# Tuning a nanobody against a Bacillaceae glutaredoxin

The surface this nanobody covers on its target, a glutaredoxin from Bacillaceae, comprises one face of a helix, a neighboring strand and the loop joining them. It is largely polar, offering amides, acidic side chains and exposed backbone. All structures and outcomes here are computed, and none was measured experimentally.

Target sequence: MRQNEVLVYTSDNCEQSQNVMQLLNQWDVPFQEKNISKHPPYLKELQADKVYATPVTYVRDERILGYQKGKLERLIGRS

Starting nanobody: EVQLVESGGGVVQPGGSLRLSCVASRIIFSLYNMAWYRQTPGNQRDWLATITSSGNTFYADSVKGRFTVSRDNAKNTVYLQMNSLRPEDTALYYCRDKTTGYWGQGTLVTVSS

In silico complex, binder last:
């Protein structure tokens, strides 16, 4: 359960952020959204992890930068 | 643990409208993504719409343009406004906590000519 939790950092007016979340919804995957446009402190969390762009998806011990449908499917799509 | 109670279902003629409500308790609602699903007999529950904690909305192609999801954080409530209803929209409609995955009990919508 905890190992399958999905966290997505997103921003407003970002097509890739929207594409990631749409896939998660289509796959019926629960997720937490951290929108850096609405809550600037979330950007500081990403910068501390040396990530400077959205979307970024965290699942288990993996980090997926951008909209990488193939990698998202392999790591998330069947959970 | 979250509790979700749907309401607003009923019988409506084709072309009509209904607004469903789902009241959530025992959570900090503003931090949760909320979703609507529906189910017909013998089938899996189909995802319809999601509204995230940040207010972003997402829709399945089958309902885009006809259904609108919204939320009122002061009332711990998520809504589904359903317009231009068709007989194929007849189903049991479920609210879901899309952050942790819990389901409500469902509210029945019947669209009949």
């Amino acid at each position: 359960m905890r190992q399958n939790e999905v966290l997505v950092y997103t921003s407003d007016n970002c097509e890739q952020s929207q594409n990631v979340m749409q896939l998660l919804n289509q796959w019926d995957v629960p997720f937490q959204e951290k929108n850096i446009s609405k809550h600037p402190p979330y950007l500081k969390e990403l910068q501390a992890d040396k990530v400077y762009a959205t979307p970024v998806t965290y699942v288990r011990d993996e980090r997926i930068l951008g909209y990488q449908k193939g990698k998202l499917e392999r790591l998330i799509g069947r959970s | 643990e979250v509790q979700l109670v749907e309401s607003g279902g009923g019988v409506v003629q084709p072309g009509g409208s209904l607004r469903l409500s789902c009241v959530a308790s025992r959570i900090i609602f503003s931090l949760y993504n909320m979703a609507w699903y529906r189910q017909t007999p013998g089938n899996q529950r189909d995802w319809l719409a999601t509204i995230t904690s940040s207010g972003n909305t997402f829709y399945a192609d089958s309902v885009k343009g006809r259904f609108t999801v919204s939320r009122d954080n002061a009332k711990n409530t998520v809504y589904l406004q359903m317009n231009s209803l068709r007989p194929e929209d007849t189903a049991l409609y479920y609210c879901r906590d899309k952050t942790t995955g819990y389901w409500g009990q469902g509210t029945l919508v019947t669209v009949s000519s």

Numbering is sequential along each chain, without an antibody scheme. Residues belong to the binder unless labelled as the target's.

Initially, Trp47, Thr50, Phe58 and Tyr59 meet the target helix, while Tyr37 and Arg96 hold target Asp28 in the loop. On the strand, Asn33 and Lys98 hydrogen-bond to the backbone of target Phe31, and Thr52, Ser54 and Asn56 to target Glu33. Each step mutates the baseline, the best design so far, which changes only where stated.

## Step 1: Thr52 to Ser

Does removing a methyl group in CDR2 matter?

Prediction: Computed affinity is essentially unchanged. Serine keeps the hydrogen bond to target Glu33 but gives up threonine's packing against target Phe31 and Glu33, suggesting that the methyl is dispensable.

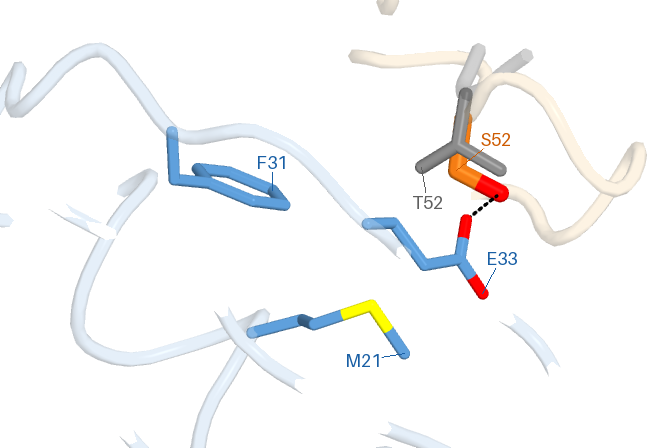
Thr52 to Ser, with the old side chain gray, the new one orange, and target Met21, Phe31 and Glu33 blue. In every panel, a dashed line is a polar contact in that particular model; only those that persist from model to model count as bonds in the text.

## Step 2: Asn33 to Glu, Ser54 to Thr, Thr100 to Ile

What follows from enlarging one residue in each CDR?

Prediction: The modelled interface deteriorates sharply, and the binder cannot be reliably placed. Glutamate lacks the amide that Asn33 offers the target Phe31 backbone, and Thr54 might crowd target Glu33, Asn35 or Lys38. Thr100 only grazes target Pro30, but no mutation is isolated.

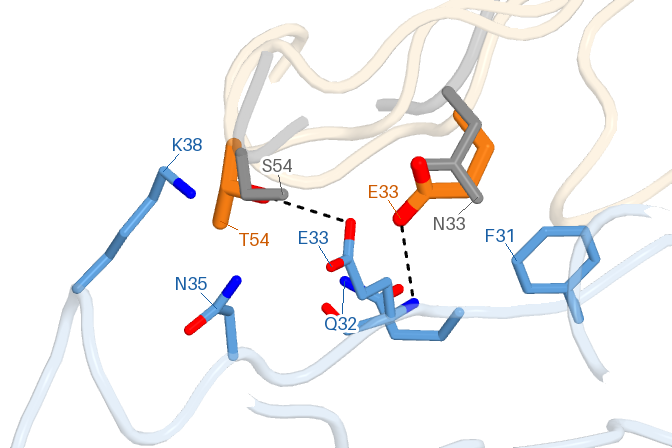
Ser54 to Thr and Asn33 to Glu beside target Phe31, Glu33 and Asn35.

## Step 3: Ser54 to Lys, Phe58 to Tyr, Thr99 to Trp

How does extra bulk in CDR2 and CDR3 fare?

Prediction: The variant greatly underperforms in silico, with no dependable binding geometry. Lysine removes a hydroxyl that bonds to target Glu33, while tyrosine adds one to a ring lying against target Gln18, Met21 and Gln22. Either, or the large tryptophan, could be responsible.

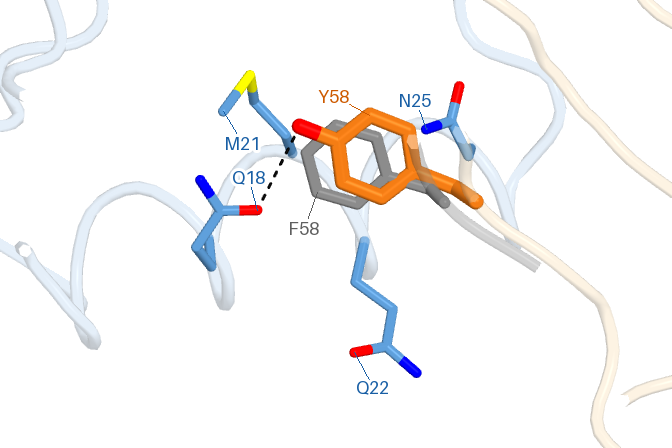
Phe58 to Tyr beside target Gln18, Met21 and Gln22.

## Step 4: Gly101 to Asn

What happens when this CDR3 glycine acquires a side chain?

Prediction: Predicted affinity decreases. Gly101 only brushes target Pro30, yet with asparagine the docking becomes uncertain. The loop may depend on glycine's small size or backbone freedom.

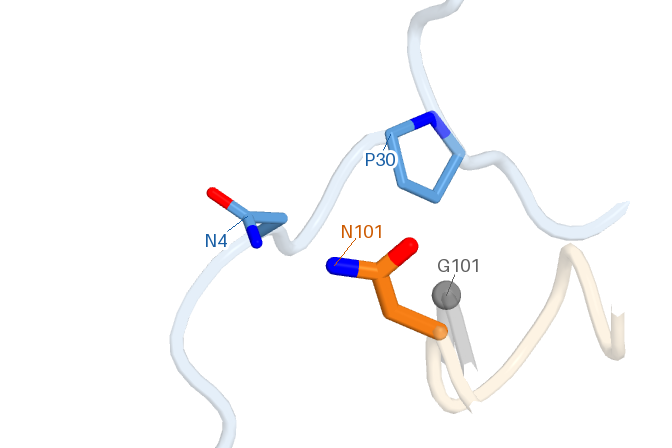
Gly101 to Asn near target Asn4 and Pro30.

## Step 5: Thr57 to Leu

What does a hydrophobic replacement do at this CDR2 position?

Prediction: It is predicted to boost binding, and Leu57 joins the baseline. Neither residue consistently touches the target, so contacts do not explain the gain.

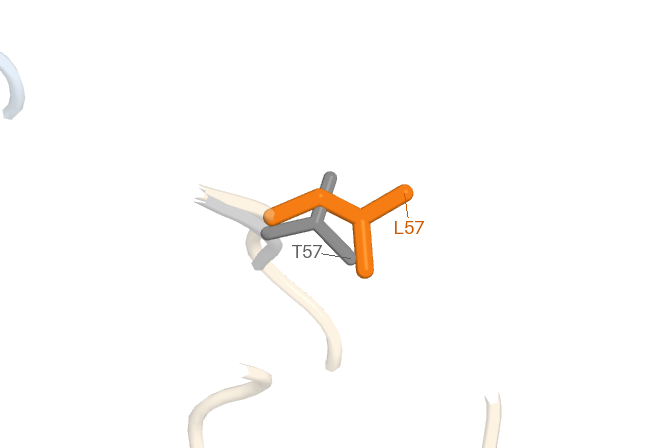
Thr57 to Leu, with no target residue close enough to draw.

## Step 6: Tyr59 to Arg, Thr99 to Asp, Gly101 to Ser

How are two new charges and a serine received?

Prediction: The combination is computed to be highly unfavorable, leaving no trustworthy pose. In the baseline, the Tyr59 backbone bonds to target Gln22 and Thr99 rests against target Gln32. Charges might disturb either contact, and losing Gly101 may contribute.

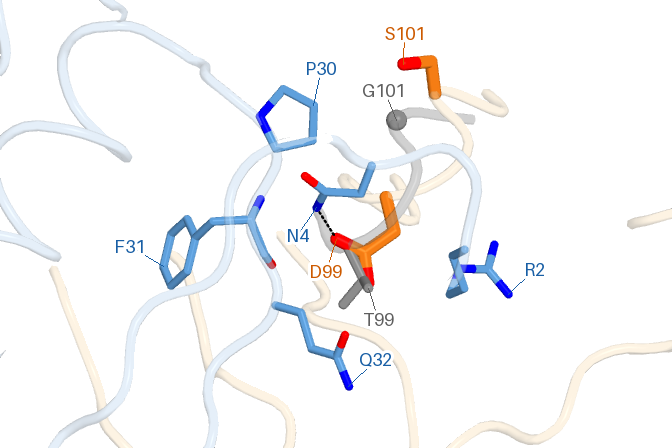
Thr99 to Asp and Gly101 to Ser near target Pro30, Phe31 and Gln32.

## Step 7: Thr100 to His, Gly101 to Trp

What do two aromatic rings bring to CDR3?

Prediction: The pair underperforms in silico. Trp101 packs against target Pro30, while His100 finds no steady partner. Arg96 and Lys98 gain salt bridges to target Asp28 but lose their bonds to the backbone of target Asp28 and Phe31, respectively. Those backbone bonds may be worth more than the new contacts.

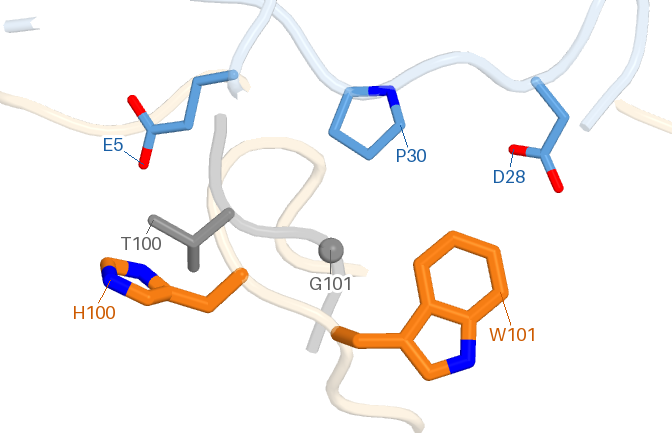
Gly101 to Trp and Thr100 to His near target Glu5, Asp28 and Pro30.

## Step 8: Asn33 to His, Thr52 to Arg

How do larger hydrogen-bond donors fare in CDR1 and CDR2?

Prediction: Predicted affinity decreases steeply, and the complex is poorly defined. Arginine could in principle pair with target Glu33, as Thr52 does by hydrogen bonding, but may be too long. Histidine may not reproduce the bond from Asn33 to target Phe31.

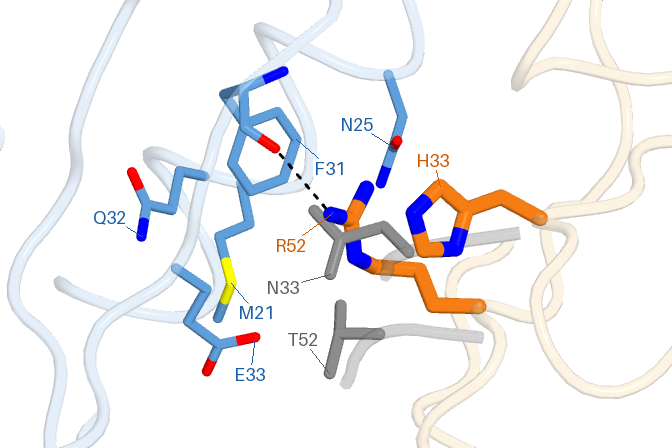
Thr52 to Arg and Asn33 to His beside target Phe31 and Glu33.

## Step 9: Thr100 to Glu

What is the effect of a negative charge here in CDR3?

Prediction: It is predicted to diminish binding. Like threonine, glutamate merely skims target Pro30, while Lys98 trades packing against target Asp28 for a bond to the target Val29 backbone. The new charge finds no partner, which may explain the cost.

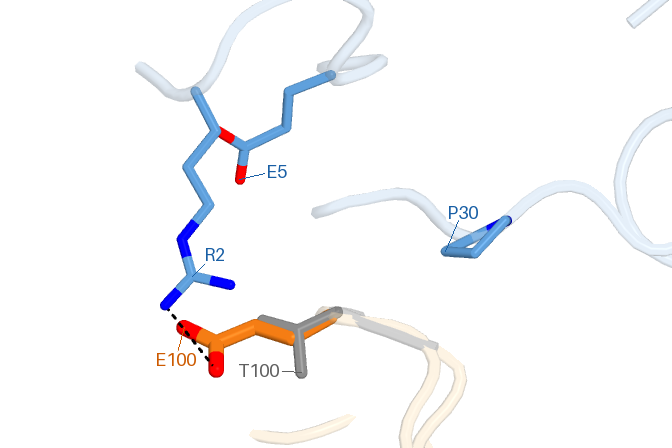
Thr100 to Glu near target Arg2, Glu5 and Pro30.

## Step 10: Ser53 to Asp, Asn56 to Asp, Lys98 to Asn

What if CDR2 gains two acids and CDR3 loses a base?

Prediction: The modelled interface deteriorates severely, with no convincing placement. Ser53 lies near target Glu33 and Asn56 bonds to it, so repulsion by the aspartates is plausible. Losing the Lys98 packing against target Asp28 and Pro30 may also matter.

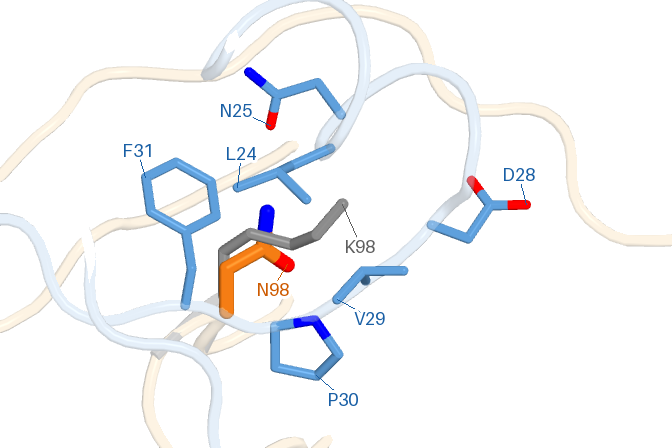
Lys98 to Asn, laid onto the earlier design's pose, near target Asp28, Pro30 and Phe31.

## Step 11: Lys98 to Asp, Thr99 to Ala

How does CDR3 respond to a charge reversal and a shortened neighbor?

Prediction: The variant underperforms heavily in silico, and its orientation is unresolved. Asp98 would put negative charge near target Asp28, while alanine offers target Gln32 less packing surface. The two effects cannot be separated.

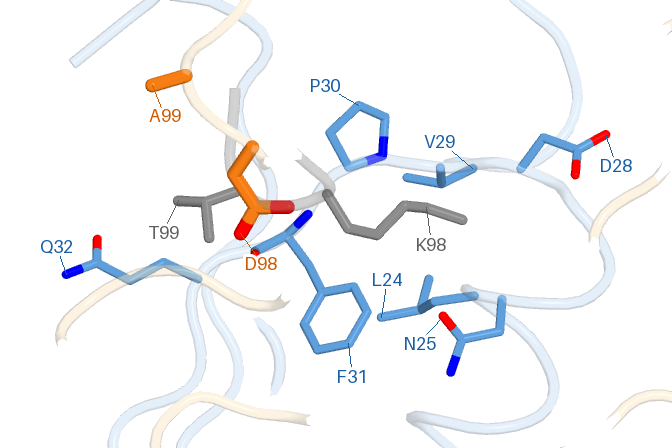
Lys98 to Asp and Thr99 to Ala, laid onto the earlier design's pose, near target Asp28 and Gln32.

## Step 12: Asn33 to Pro

What does proline do in CDR1?

Prediction: It is computed to be strongly unfavorable, and no reliable complex emerges. Proline cannot donate a hydrogen bond to the target Phe31 backbone and may distort the binder's own. The earlier glutamate and histidine variants also fit a preference for asparagine.

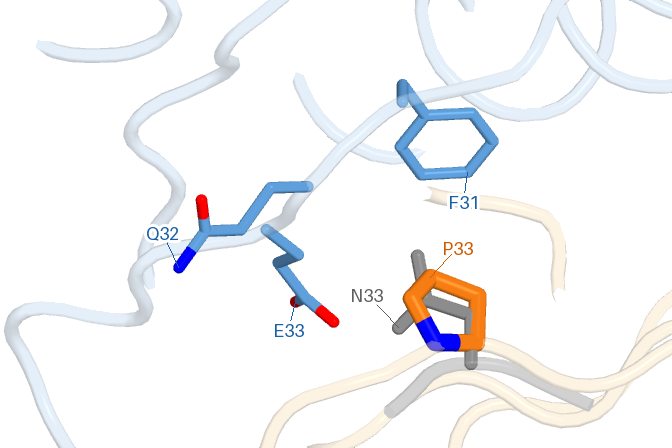
Asn33 to Pro beside target Phe31, Gln32 and Glu33.

## Step 13: Thr52 to Ser, Lys98 to Gln, Thr100 to Asp

What comes of combining Ser52 with a more negative CDR3?

Prediction: Predicted affinity increases greatly, and all three mutations enter the baseline. Gln98 keeps the backbone pairing with target Phe31 and exchanges lysine's packing for a hydrogen bond to target Asn25. Asp100 forms a salt bridge with target Arg2, which the longer Glu100 does not make in step 9. Ser53 and Thr99 gain bonds to target Glu33 and Phe31, respectively. Ser52 alone is neutral in step 1, pointing toward the CDR3 pair without isolating either member.

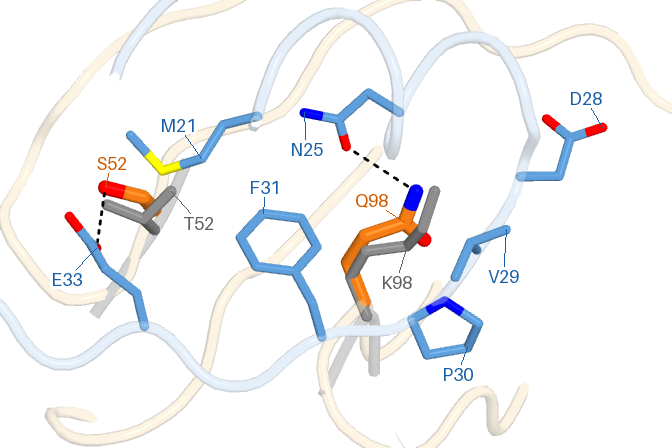
Lys98 to Gln and Thr52 to Ser beside target Asn25, Phe31 and Glu33.

## Step 14: Asn33 to Asp, Tyr59 to Lys, Arg96 to Lys

How do an aspartate and two lysines compare?

Prediction: They are predicted to diminish binding drastically, leaving the pose in doubt. Aspartate resembles Asn33 in shape but cannot donate to target Phe31. The lysines might also upset the bonds from Tyr59 to target Gln22 and from Arg96 to target Asp28.

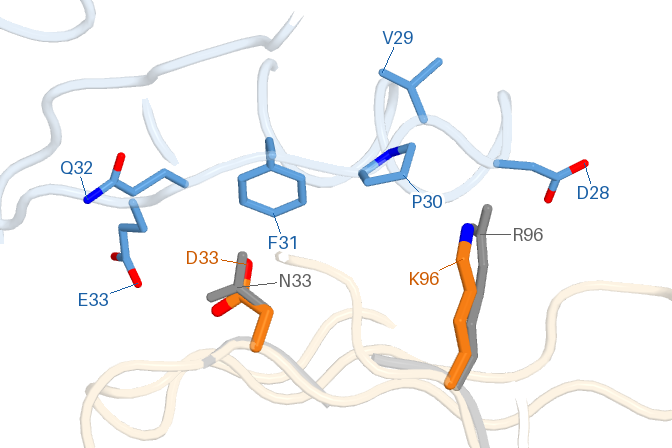
Asn33 to Asp and Arg96 to Lys, laid onto the earlier design's pose, near target Asp28 and Phe31.

## Step 15: Thr50 to Leu, Gln98 to Val, Thr99 to Tyr

What happens when three polar positions become more hydrophobic?

Prediction: Computed affinity decreases sharply, with no credible docking. Leucine and valine cannot make the side-chain bonds that Thr50 and Gln98 offer target Asn25, and tyrosine may be too large beside target Gln32.

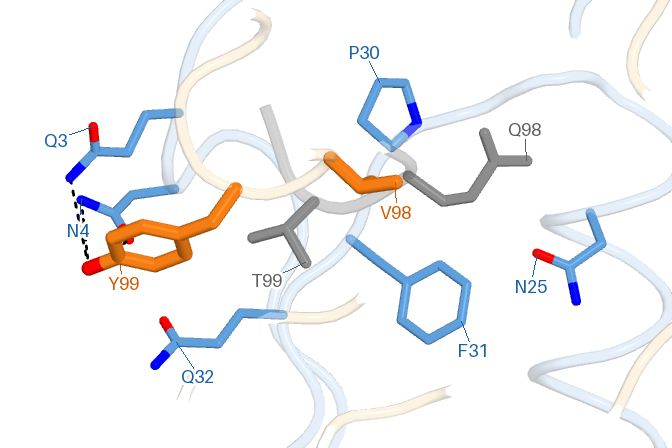
Thr99 to Tyr and Gln98 to Val near target Asn25, Phe31 and Gln32.

## Step 16: Asn56 to Gln, Phe58 to Leu

How does CDR2 fare with a longer amide and a smaller hydrophobe?

Prediction: The modelled interface improves, and both mutations join the baseline. Where Asn56 only rests against target Gln18, Gln56 hydrogen-bonds to target Asp12 and Gln18 and packs against target Met21. Leu58 retains the ring's contacts with target Gln18 and Met21 but releases Gln22. Either mutation, or both, may supply the gain.

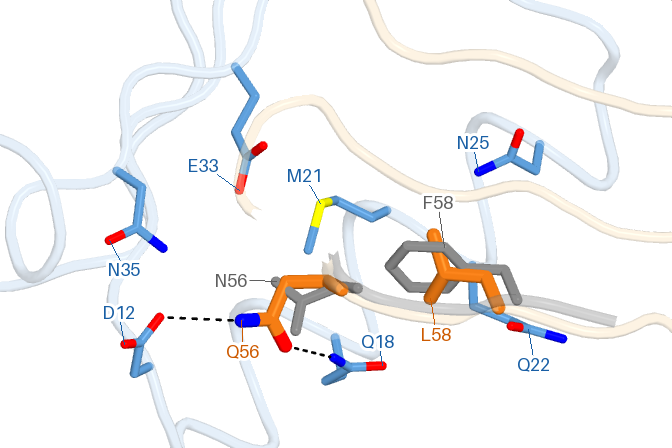
Asn56 to Gln and Phe58 to Leu beside target Asp12, Gln18 and Met21.

## Step 17: Thr99 to Asp

What does this CDR3 aspartate do by itself?

Prediction: It greatly underperforms in silico, and the binder has no well-defined position. Thr99 bonds to the target Phe31 backbone and nestles against target Phe31 and Gln32. Aspartate lacks both its hydroxyl and its methyl, and probably suits neither role.

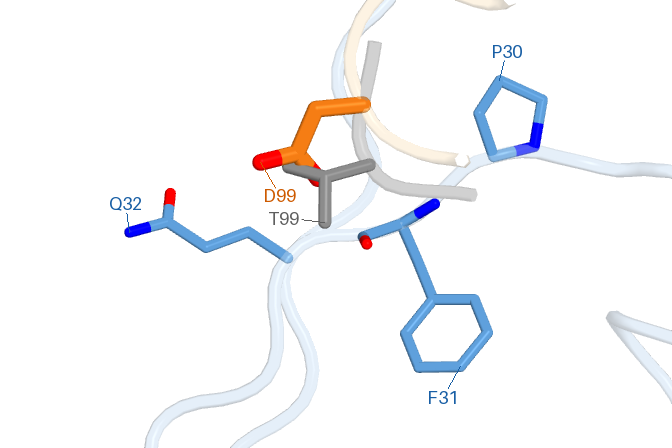
Thr99 to Asp beside target Pro30, Phe31 and Gln32.

## Step 18: Gln56 to Ile

Does replacing this CDR2 amide with a hydrocarbon matter?

Prediction: Predicted affinity holds about level, and Gln56 stays. Isoleucine loses the bonds to target Asp12 and Gln18 but still contacts target Met21. Those bonds may add little, or hydrophobic packing may compensate.

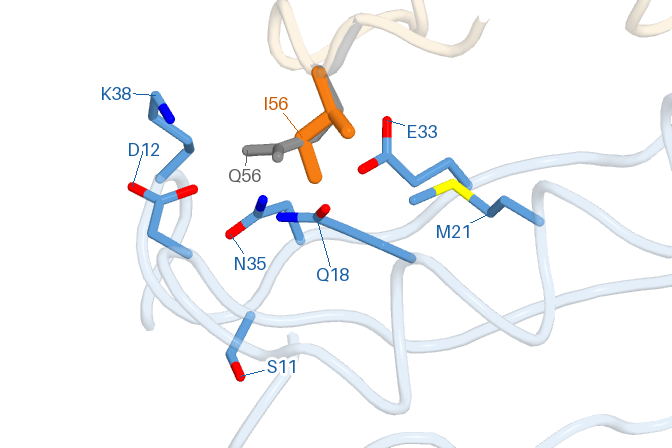
Gln56 to Ile beside target Asp12, Gln18 and Met21.

## What this target wants

The best design carries Thr52 to Ser, Asn56 to Gln, Thr57 to Leu, Phe58 to Leu, Lys98 to Gln and Thr100 to Asp. It far outperforms the start in silico, with a confidently modelled interface.

Final nanobody: EVQLVESGGGVVQPGGSLRLSCVASRIIFSLYNMAWYRQTPGNQRDWLATISSSGQLLYADSVKGRFTVSRDNAKNTVYLQMNSLRPEDTALYYCRDQTDGYWGQGTLVTVSS

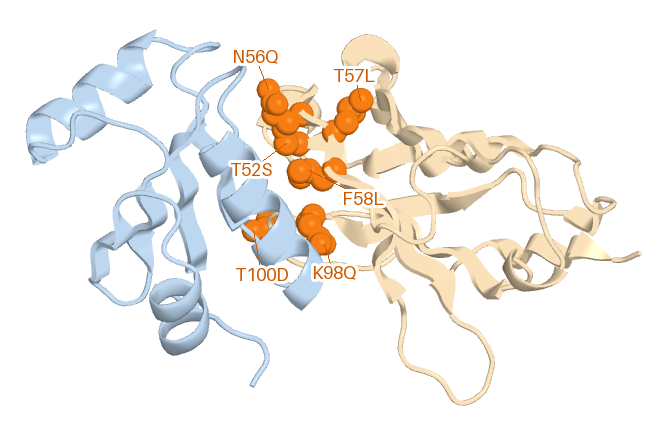
The whole final complex, with the target pale blue, the binder pale orange and the mutated side chains as orange spheres.

Along the target strand, the predictions favor compact, neutral hydrogen bonders: Asn33, Thr99 and the backbone of position 98 for target Phe31, and serines at 52 to 54 for target Glu33. On the helix they favor Thr50 and Gln98 for target Asn25, with positions 56 and 58 covering target Met21. Trp47 and Tyr59 also remain on the helix, Tyr37 and Arg96 hold target Asp28, and Leu57 helps without steady contact.

They disfavor proline at 33, aspartate at 99, glutamate at 100 and replacing Gly101. Combined mutations also argue, less directly, against bulk along the strand and acids near target Asp28 or Glu33. Added negative charge appears best placed where it finds a partner, as Asp100 does in target Arg2.